# Side-chain swaps in a minibinder against Lisr_0932

The target was the UPF0125 protein Lisr_0932 from Gammaproteobacteria, or possibly one domain of it.

Target sequence: MVNVEVVYAAADQKITQIKLCLPDNSTVADALDHSNIYIKQPETKDLALGVFGKQVSLEYVLSSGDRIEIYRPLALDPMERRRKRAGKFA

Starting binder: QISLEELFENIEILVDTQFRQILQLIKEDPEDAKEYLKDFFGEIFDRFSGYDPKEIKKYIRKVFRRRYKRASKEDRQAFSRLKQDFNTILNSFQ

This is the structural model for those sequences.
């Protein structure tokens, strides 16, 4: 068994952290499936994934202690970031 | 009320899930990156306002240092361009 977690920080810095215990040789795909993260946070579907800052594929084989990071691209909302900054100073 | 271990873990998650975005901002728009860091650190200090700010600063620095050490040469160079501003911004929080 491997103990892993799936983590995501939304635009408002709200953390989703899901700890899982999976069979040996489980992949990132297996962890995402067992976590139900796509149901809990639909915007995470098809986002870039990493383990400790290194981008990984869905076929990446997990080790115990791995933290699967889902990366929110800032490019999804660049105009919203600019409006937020402008609004705070306007 | 979370333990200090849980506080560190939460800060790890916030930084680790956003480190790549911060580096991208530094490369594309360094002034936007500075403003993002101000907002990002402000949200951390606000969320964990019941904890000693010195502990929060220590944990933020520890996680960023760890990511810097693991980063590619290009990413290290990008982050180094903002390192002084990083320290100035972080030290401003009480």
């Amino acid at each position: 068994m491997v103990n892993v977690e799936v983590v995501y920080a939304a635009a408002d810095q709200k953390i989703t952290q899901i700890k899982l215990c999976l069979p040996d040789n489980s992949t990132v795909a297996d962890a995402l499936d067992h976590s139900n993260i796509y149901i809990k946070q639909p915007e995470t579907k098809d986002l870039a994934l990493g383990v400790f800052g290194k981008q990984v594929s869905l076929e990446y084989v997990l080790s115990s202690g791995d933290r699967i990071e889902i990366y929110r691209p800032l490019a999804l909302d660049p105009m919203e970031r600019r409006r937020k900054r402008a609004g705070k100073f306007a | 009320q979370i333990s200090l271990e849980e506080l560190f873990e939460n800060i790890e998650i916030l930084v680790d899930t956003q480190f790549r975005q911060i580096l991208q901002l530094i490369k594309e728009d360094p002034e936007d990156a500075k403003e993002y860091l101000k907002d990002f650190f402000g949200e951390i200090f606000d969320r964990f306002s019941g904890y000693d700010p010195k502990e929060i600063k220590k944990y933020i620095r520890k996680v960023f240092r760890r990511r810097y050490k693991r980063a590619s040469k290009e990413d290290r160079q990008a982050f180094s361009r903002l390192k002084q501003d990083f320290n100035t911004i972080l030290n401003s929080f009480q």

Every structure and binding effect described here was predicted by computation, not measured.

## 1. Thr17→Ile, Asp39→Glu, Glu43→Asp

In the starting binder, the first parent, Thr17 on helix 1 packed against target Val7. On helix 2, Asp39 formed a salt bridge with target Lys84, and Glu43 touched target Gln13. Computed binding went down, so the parent was kept. Ile17 lay against target Tyr8 and Ala9 instead, while both new acids only grazed the target. Any of these losses could have contributed.

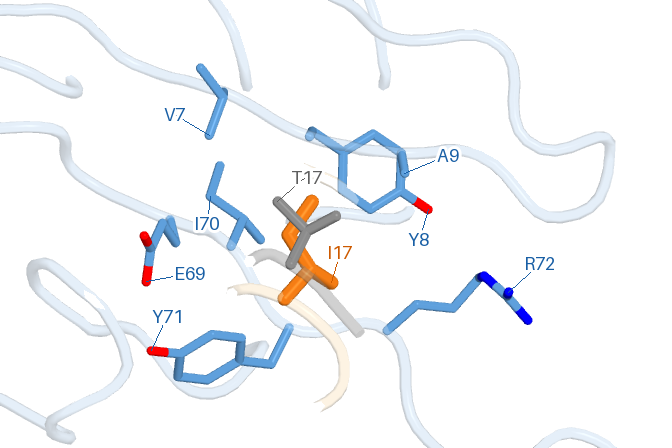
Thr17→Ile near target Val7, Tyr8 and Ala9, with the old side chain gray, the new one orange and target residues blue. These views use one predicted model apiece and draw its polar contacts as dashes; the text counts only contacts that most of the models share.

## 2. Glu9→Asn, Thr17→Arg

Both swaps fell on helix 1, where Glu9 hydrogen-bonded to target Gln17 and paired with target Arg67, and Thr17 met target Val7. Computed binding dropped sharply. No reliable complex emerged, perhaps because a long, charged arginine fitted poorly against the valine.

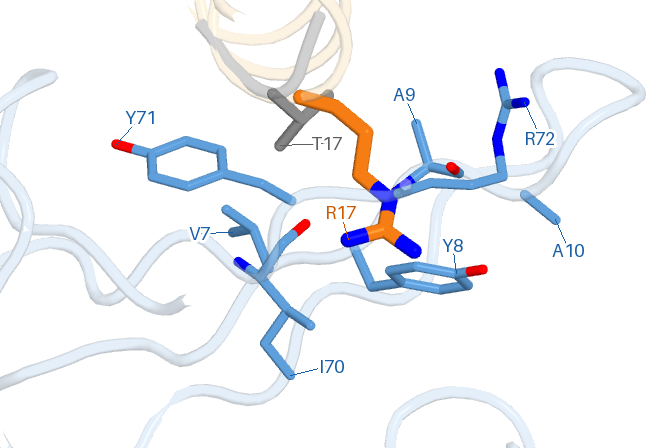
Thr17→Arg laid onto the parent's pose, near target Val7 and Tyr8.

## 3. Thr17→Asp, Arg20→Gln, Arg47→Gln

Binder Thr17 and Arg20 rested on target Val7 and Tyr71 respectively, while Arg47 on helix 2 hydrogen-bonded to the backbone of target Gln13. This variant's computed binding fell steeply, and its placement was uncertain. Burying an acid beside valine may have been costly, though the lost arginines could also have mattered.

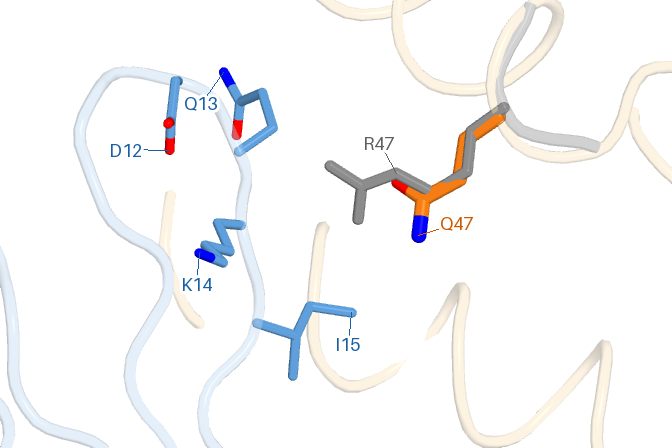
Arg47→Gln laid onto the parent's pose, near target Gln13.

## 4. Thr17→Ser, Glu43→Tyr

The parent's Thr17 touched target Val7, and its Glu43 touched target Gln13. Computed binding went far down, with no dependable pose. Serine lacks threonine's methyl group, which may have supplied useful packing, but the bulky Tyr43 was another possible cause.

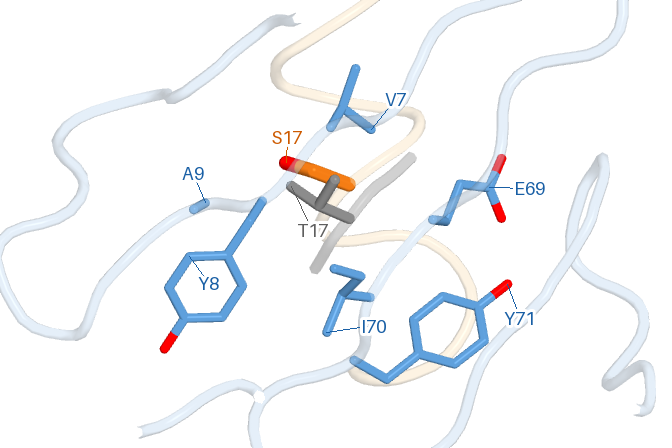
Thr17→Ser beside target Val7, Tyr8 and Ala9.

## 5. Ile13→Tyr, Gln21→Tyr, Arg67→Trp

On helix 1, Ile13 nestled among target Val7, Ile15, Gln17 and Arg67, while Gln21 touched target Leu74 and hydrogen-bonded to the backbone of target Arg72. Binder Arg67, on helix 3, engaged target Phe52 and Glu69. A large fall in computed binding followed. The variant found no convincing position, plausibly because the aromatic rings crowded the interface.

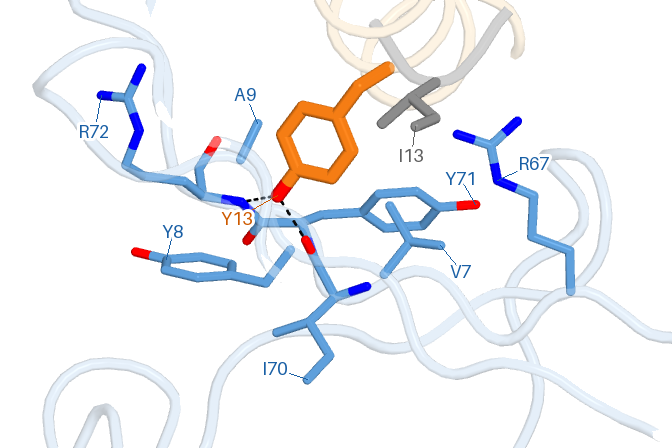
Ile13→Tyr with target Val7, Arg67 and Tyr71.

## 6. Glu9→Asp, Gln21→Ala

Binder Glu9 reached target Gln17 and Arg67, and binder Gln21 met target Arg72 and Leu74. Computed binding held about level, and the parent stayed. The shorter Asp9 kept both polar links. Ala21 still touched the leucine but lost the backbone hydrogen bond, which apparently mattered little here.

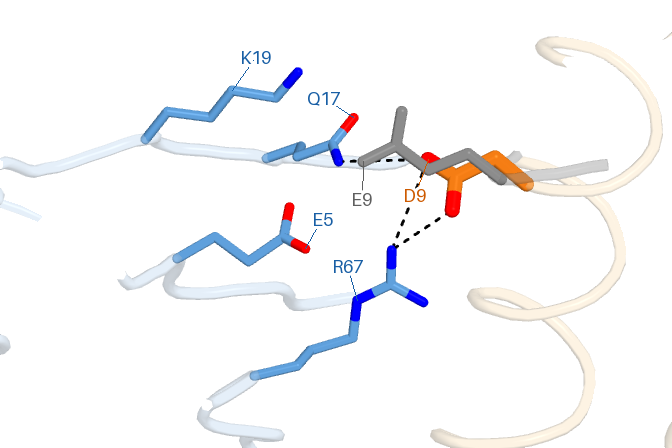
Glu9→Asp near target Gln17 and Arg67.

## 7. Glu12→Asp, Ile13→Leu

On helix 1, Glu12 formed a salt bridge with target Arg67, and Ile13 packed against target strand residues including Val7 and Ile15. Although both swaps were conservative, computed binding plunged and no trustworthy pose remained. Leucine branches farther from the backbone than isoleucine and may have fitted badly, or the shorter acid may have fallen short.

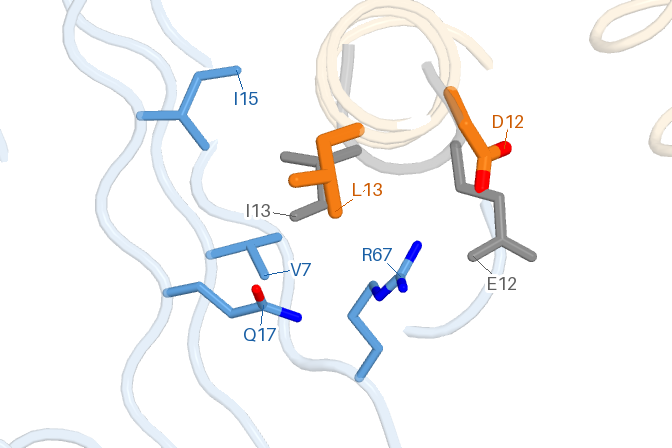
Ile13→Leu and Glu12→Asp near target Val7, Ile15, Gln17 and Arg67.

## 8. Glu12→Asp, Leu25→Asp

Binder Glu12 paired with target Arg67, and Leu25, late in helix 1, touched target Leu74. Computed binding was essentially unchanged, so neither swap was kept. In a shifted pose, Asp12 retained its salt bridge and Asp25 gained one with target Arg81. This tolerance of Asp12 made Leu13 the likelier problem in variant 7.

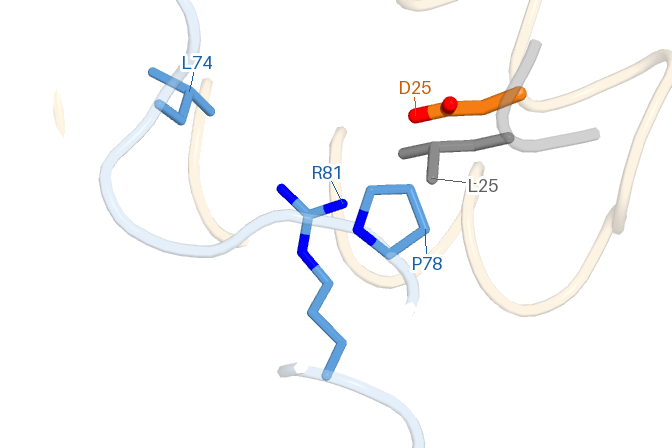
Leu25→Asp near target Leu74, Pro78 and Arg81.

## 9. Ile13→Leu, Asp16→Tyr

Binder Ile13 lay against the target's strands. A turn along the helix, Asp16 paired with target Arg67 but sat near the like-charged target Glu69. Computed binding went down heavily, and the complex could not be placed with confidence. Leu13 was again suspect, although Tyr16 also removed a charge and added bulk.

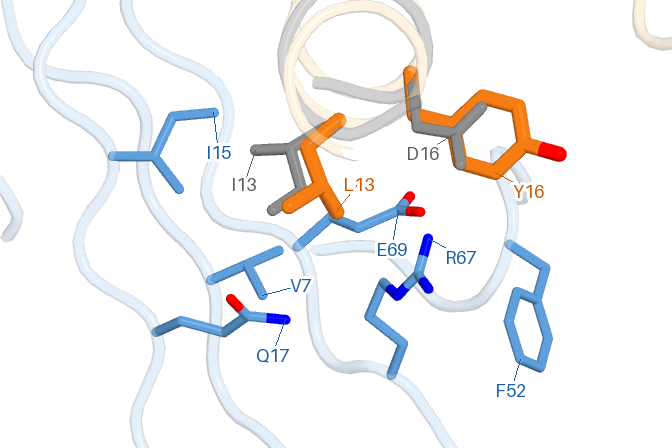
Ile13→Leu and Asp16→Tyr near target Val7, Ile15, Arg67 and Glu69.

## 10. Arg66→Asn, Arg67→Tyr

On helix 3, Arg66 sat close to the target's own Arg67. Binder Arg67 packed on target Phe52, hydrogen-bonded to its backbone and paired with target Glu69. Computed binding went up, and this variant became the parent. Neither new residue touched the target consistently, but binder Asp16, Gln18 and Tyr36 gained packing on target Glu69, Arg72 and Arg81 respectively. Relief of charge repulsion may have helped the binder settle.

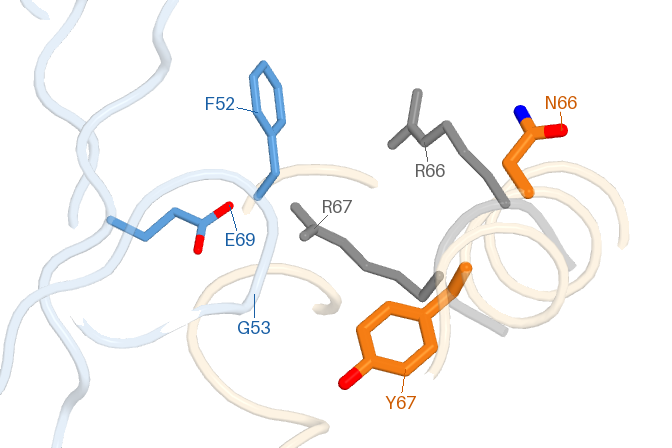
Arg67→Tyr and Arg66→Asn near target Phe52, Gly53 and Glu69.

## 11. Asp16→Glu, Gln21→Tyr

The new parent's Asp16 met target Arg67 and Glu69. Its Gln21 hydrogen-bonded to the backbone of target Arg72 and touched target Pro73 and Leu74. Computed binding declined steeply. Glu16 kept the same partners, while Tyr21 lost the hydrogen bond but spread across target Tyr71 to Leu74. These contacts did not readily explain so large a drop.

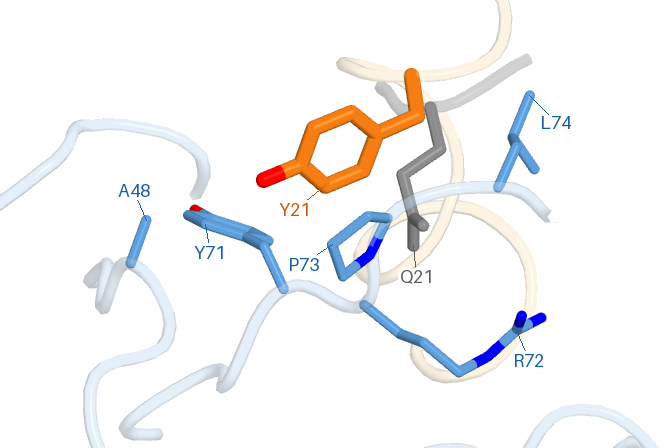
Gln21→Tyr near target Tyr71 to Leu74, with the old binder laid onto the new pose.

## 12. Phe40→Leu, Tyr67→Arg

Neither binder Phe40, on helix 2, nor binder Tyr67 had a lasting target contact. With these swaps, computed binding went down. Leu40 stayed clear of the target, and the restored arginine regained target Phe52 and Glu69, but binder Glu9 lost its salt bridge and Gln18 let go of target Arg72. The arginine's attractive-looking contacts may have come at a price elsewhere, though Leu40 could have shared the blame.

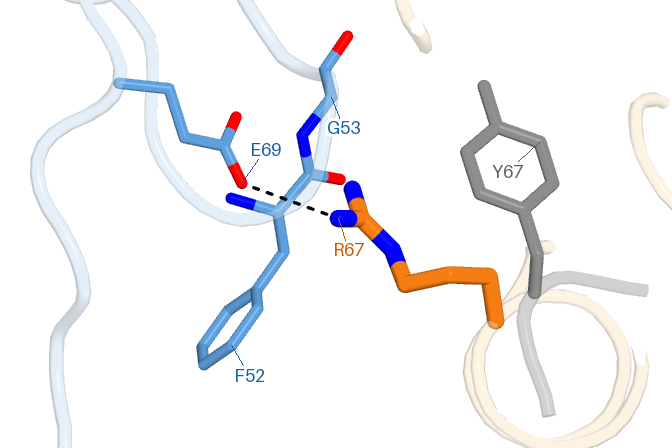
Tyr67→Arg near target Phe52, Gly53 and Glu69.

## 13. Gln21→Ala, Glu43→Arg

In this parent, Gln21 bonded to the backbone of target Arg72, and Glu43 formed a salt bridge with the same residue. The result was lower computed binding. The pose shifted, leaving Ala21 on target Leu74 and Arg43 on target Gln13. Losing both links to target Arg72 may have loosened the fit.

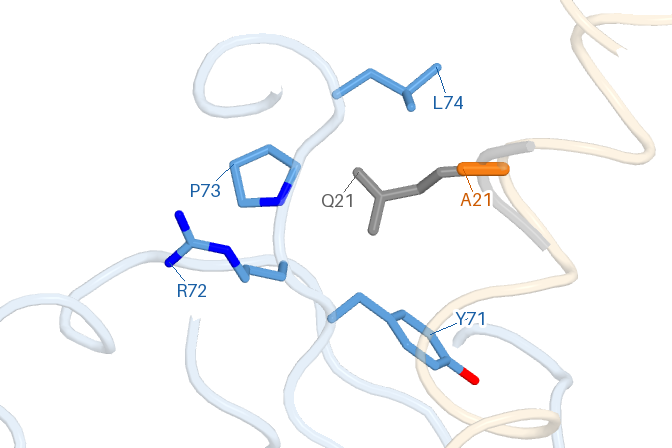
Gln21→Ala beside target Tyr71, Arg72, Pro73 and Leu74.

## 14. Ile13→Ser, Gln21→Ile

Binder Ile13 packed on target Val7, Ile15 and Gln17, while binder Gln21 lay along target Arg72 to Leu74. Computed binding sank a long way, leaving no credible pose. Small, polar serine probably could not cover the hydrophobic patch, although the effect of Ile21 was not separable.

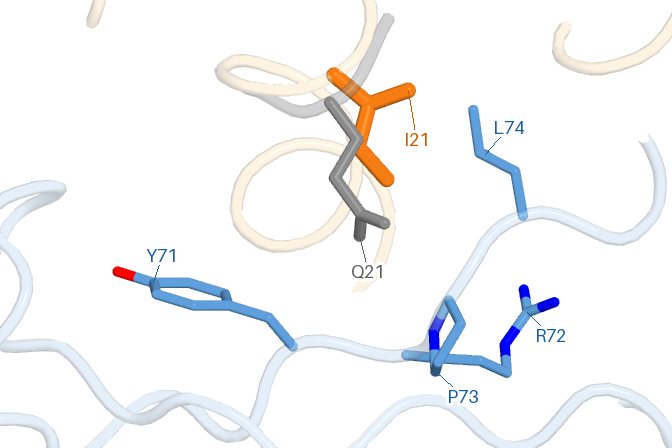
Gln21→Ile laid onto the parent's pose, near target Arg72, Pro73 and Leu74.

## 15. Asn10→Arg, Asp16→Asn, Leu25→Ala

Along helix 1, Asn10 touched target Ile15, Asp16 paired with target Arg67, and Leu25 packed on target Leu74 and Pro78. Computed binding went down substantially. Arg10 kept its contact, Asn16 exchanged the salt bridge for a hydrogen bond to target Glu69, and Ala25 lost touch. The missing acid was a plausible cause, alongside the reduced packing.

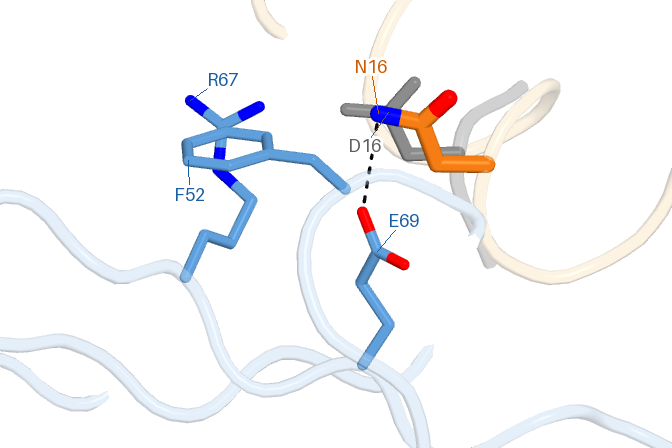
Asp16→Asn near target Phe52, Arg67 and Glu69.

## 16. Glu9→Asn, Glu43→Arg, Arg47→Lys

Binder Glu9 engaged target Gln17 and Arg67 but lay near target Glu5. Binder Glu43 paired with target Arg72, while binder Arg47 sat near that same positive charge and bonded to the backbone of target Ala10 and Gln13. Computed binding rose, and all three swaps passed into the next parent.

Asn9 hydrogen-bonded to target Gln17 and Arg67 without the acid's repulsion. Arg43 hydrogen-bonded to target Gln13, and Lys47 held that residue's backbone and touched target Ile15. Fewer like-charge encounters may have helped. Asn9 and Arg43 had each appeared in poorer variants, so their companions evidently mattered.

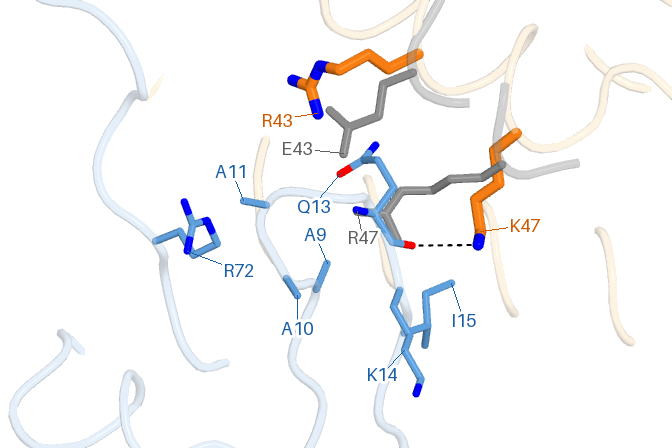
Arg47→Lys and Glu43→Arg near target Gln13, Ile15 and Arg72.

## 17. Asp29→Leu, Arg70→Lys

Asp29, in the binder loop after helix 1, paired with target Arg82, and Arg70 on helix 3 packed against target Phe52. Computed binding fell markedly. Lys70 still met the phenylalanine, whereas Leu29 made no stable contact. Losing an acid beside the target's arginine-rich helix may have hurt, but lysine might also have been a poorer partner for the ring.

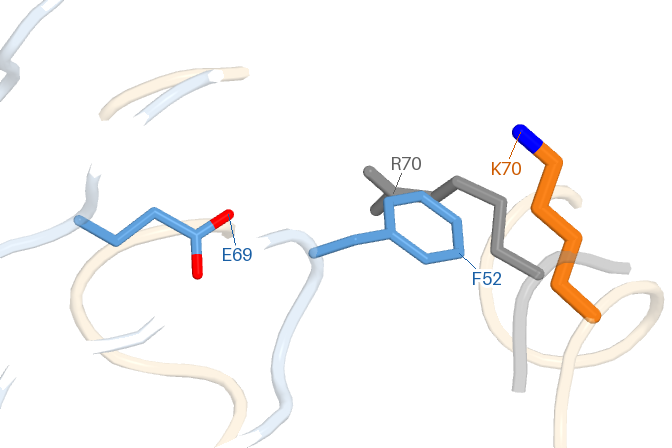
Arg70→Lys near target Phe52 and Glu69.

## 18. Arg20→Pro, Asp32→Val

Arg20 on helix 1 hydrogen-bonded to target Gln55 and touched target Tyr71. Asp32 on helix 2 formed salt bridges with target Arg81 and Arg85. Up went computed binding, making this variant the parent. Pro20 packed on target Gly53 and Tyr71. Val32 had no persistent contact, but binder Tyr36 and Asp39 now reached target Pro78. Proline often disrupts helices, yet its compact ring may have suited this spot, or the gain may have come from helix 2 resettling.

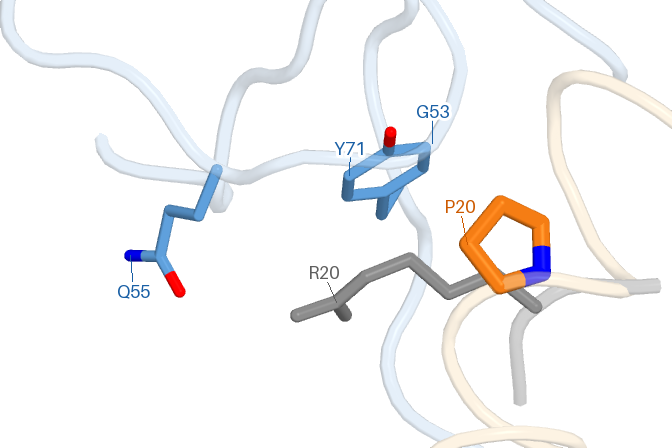
Arg20→Pro near target Gly53, Gln55 and Tyr71.

## 19. Leu14→Ile, Pro20→Leu

On helix 1, Leu14 lay against target Gln13 and Ile15, and Pro20 against target Gly53 and Tyr71. Computed binding dropped a great deal. Ile14 kept its partners, but Leu20 lost the glycine contact, and binder Asp16, Thr17 and Arg43 also lost interactions. Either change in shape could have disturbed the helix's seating.

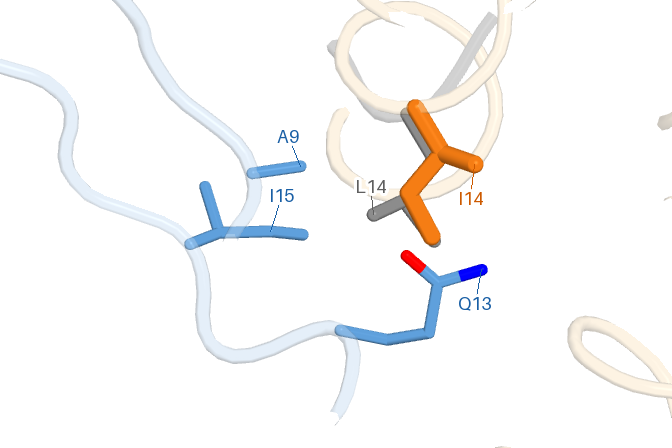
Leu14→Ile near target Ala9, Gln13 and Ile15.

## What the predictions favored

Variant 18 was the best design, with a confidently modelled interface and computed binding far above the start. It carried Glu9→Asn, Arg20→Pro, Asp32→Val, Glu43→Arg, Arg47→Lys, Arg66→Asn and Arg67→Tyr.

Final binder: QISLEELFNNIEILVDTQFPQILQLIKEDPEVAKEYLKDFFGRIFDKFSGYDPKEIKKYIRKVFRNYYKRASKEDRQAFSRLKQDFNTILNSFQ

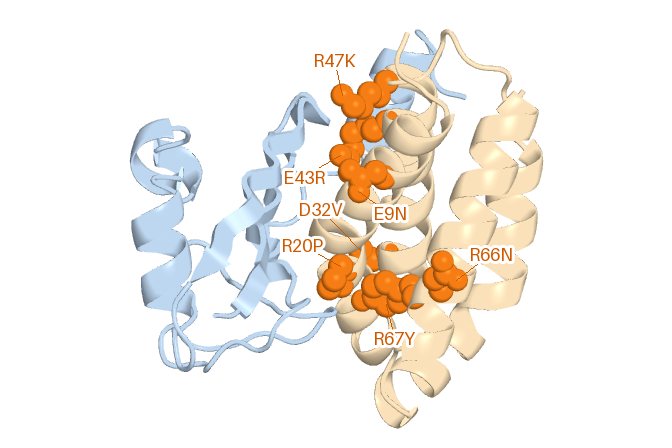
The final complex, with the target pale blue, the binder pale orange and side chains changed from the start as orange spheres.

Because swaps always came in groups, preferences at single positions remained inferences. The predictions favored a closely fitted helix 1, with Ile13, Leu14 and Thr17 covering the target's strand surface around Val7 and Ile15. They also favored acids at binder positions 12 and 16 facing target Arg67, specifically aspartate at 16, and a compact Pro20 against target Gly53 and Tyr71.

Around that core, the best design placed Arg43 and Lys47 as hydrogen-bond donors to target Gln13, Tyr36 on target Leu74 and Pro78, and Arg70 on target Phe52. It kept Asp29 and offered Glu35 and Asp39 to the target's basic helix.

The predictions argued against replacing binder Ile13, Asp16 or Thr17, even conservatively, against tyrosine at position 21, and against the original arginine pair at 66 and 67. Adding salt bridges was no dependable route to higher computed binding, since every improving variant gave at least one up.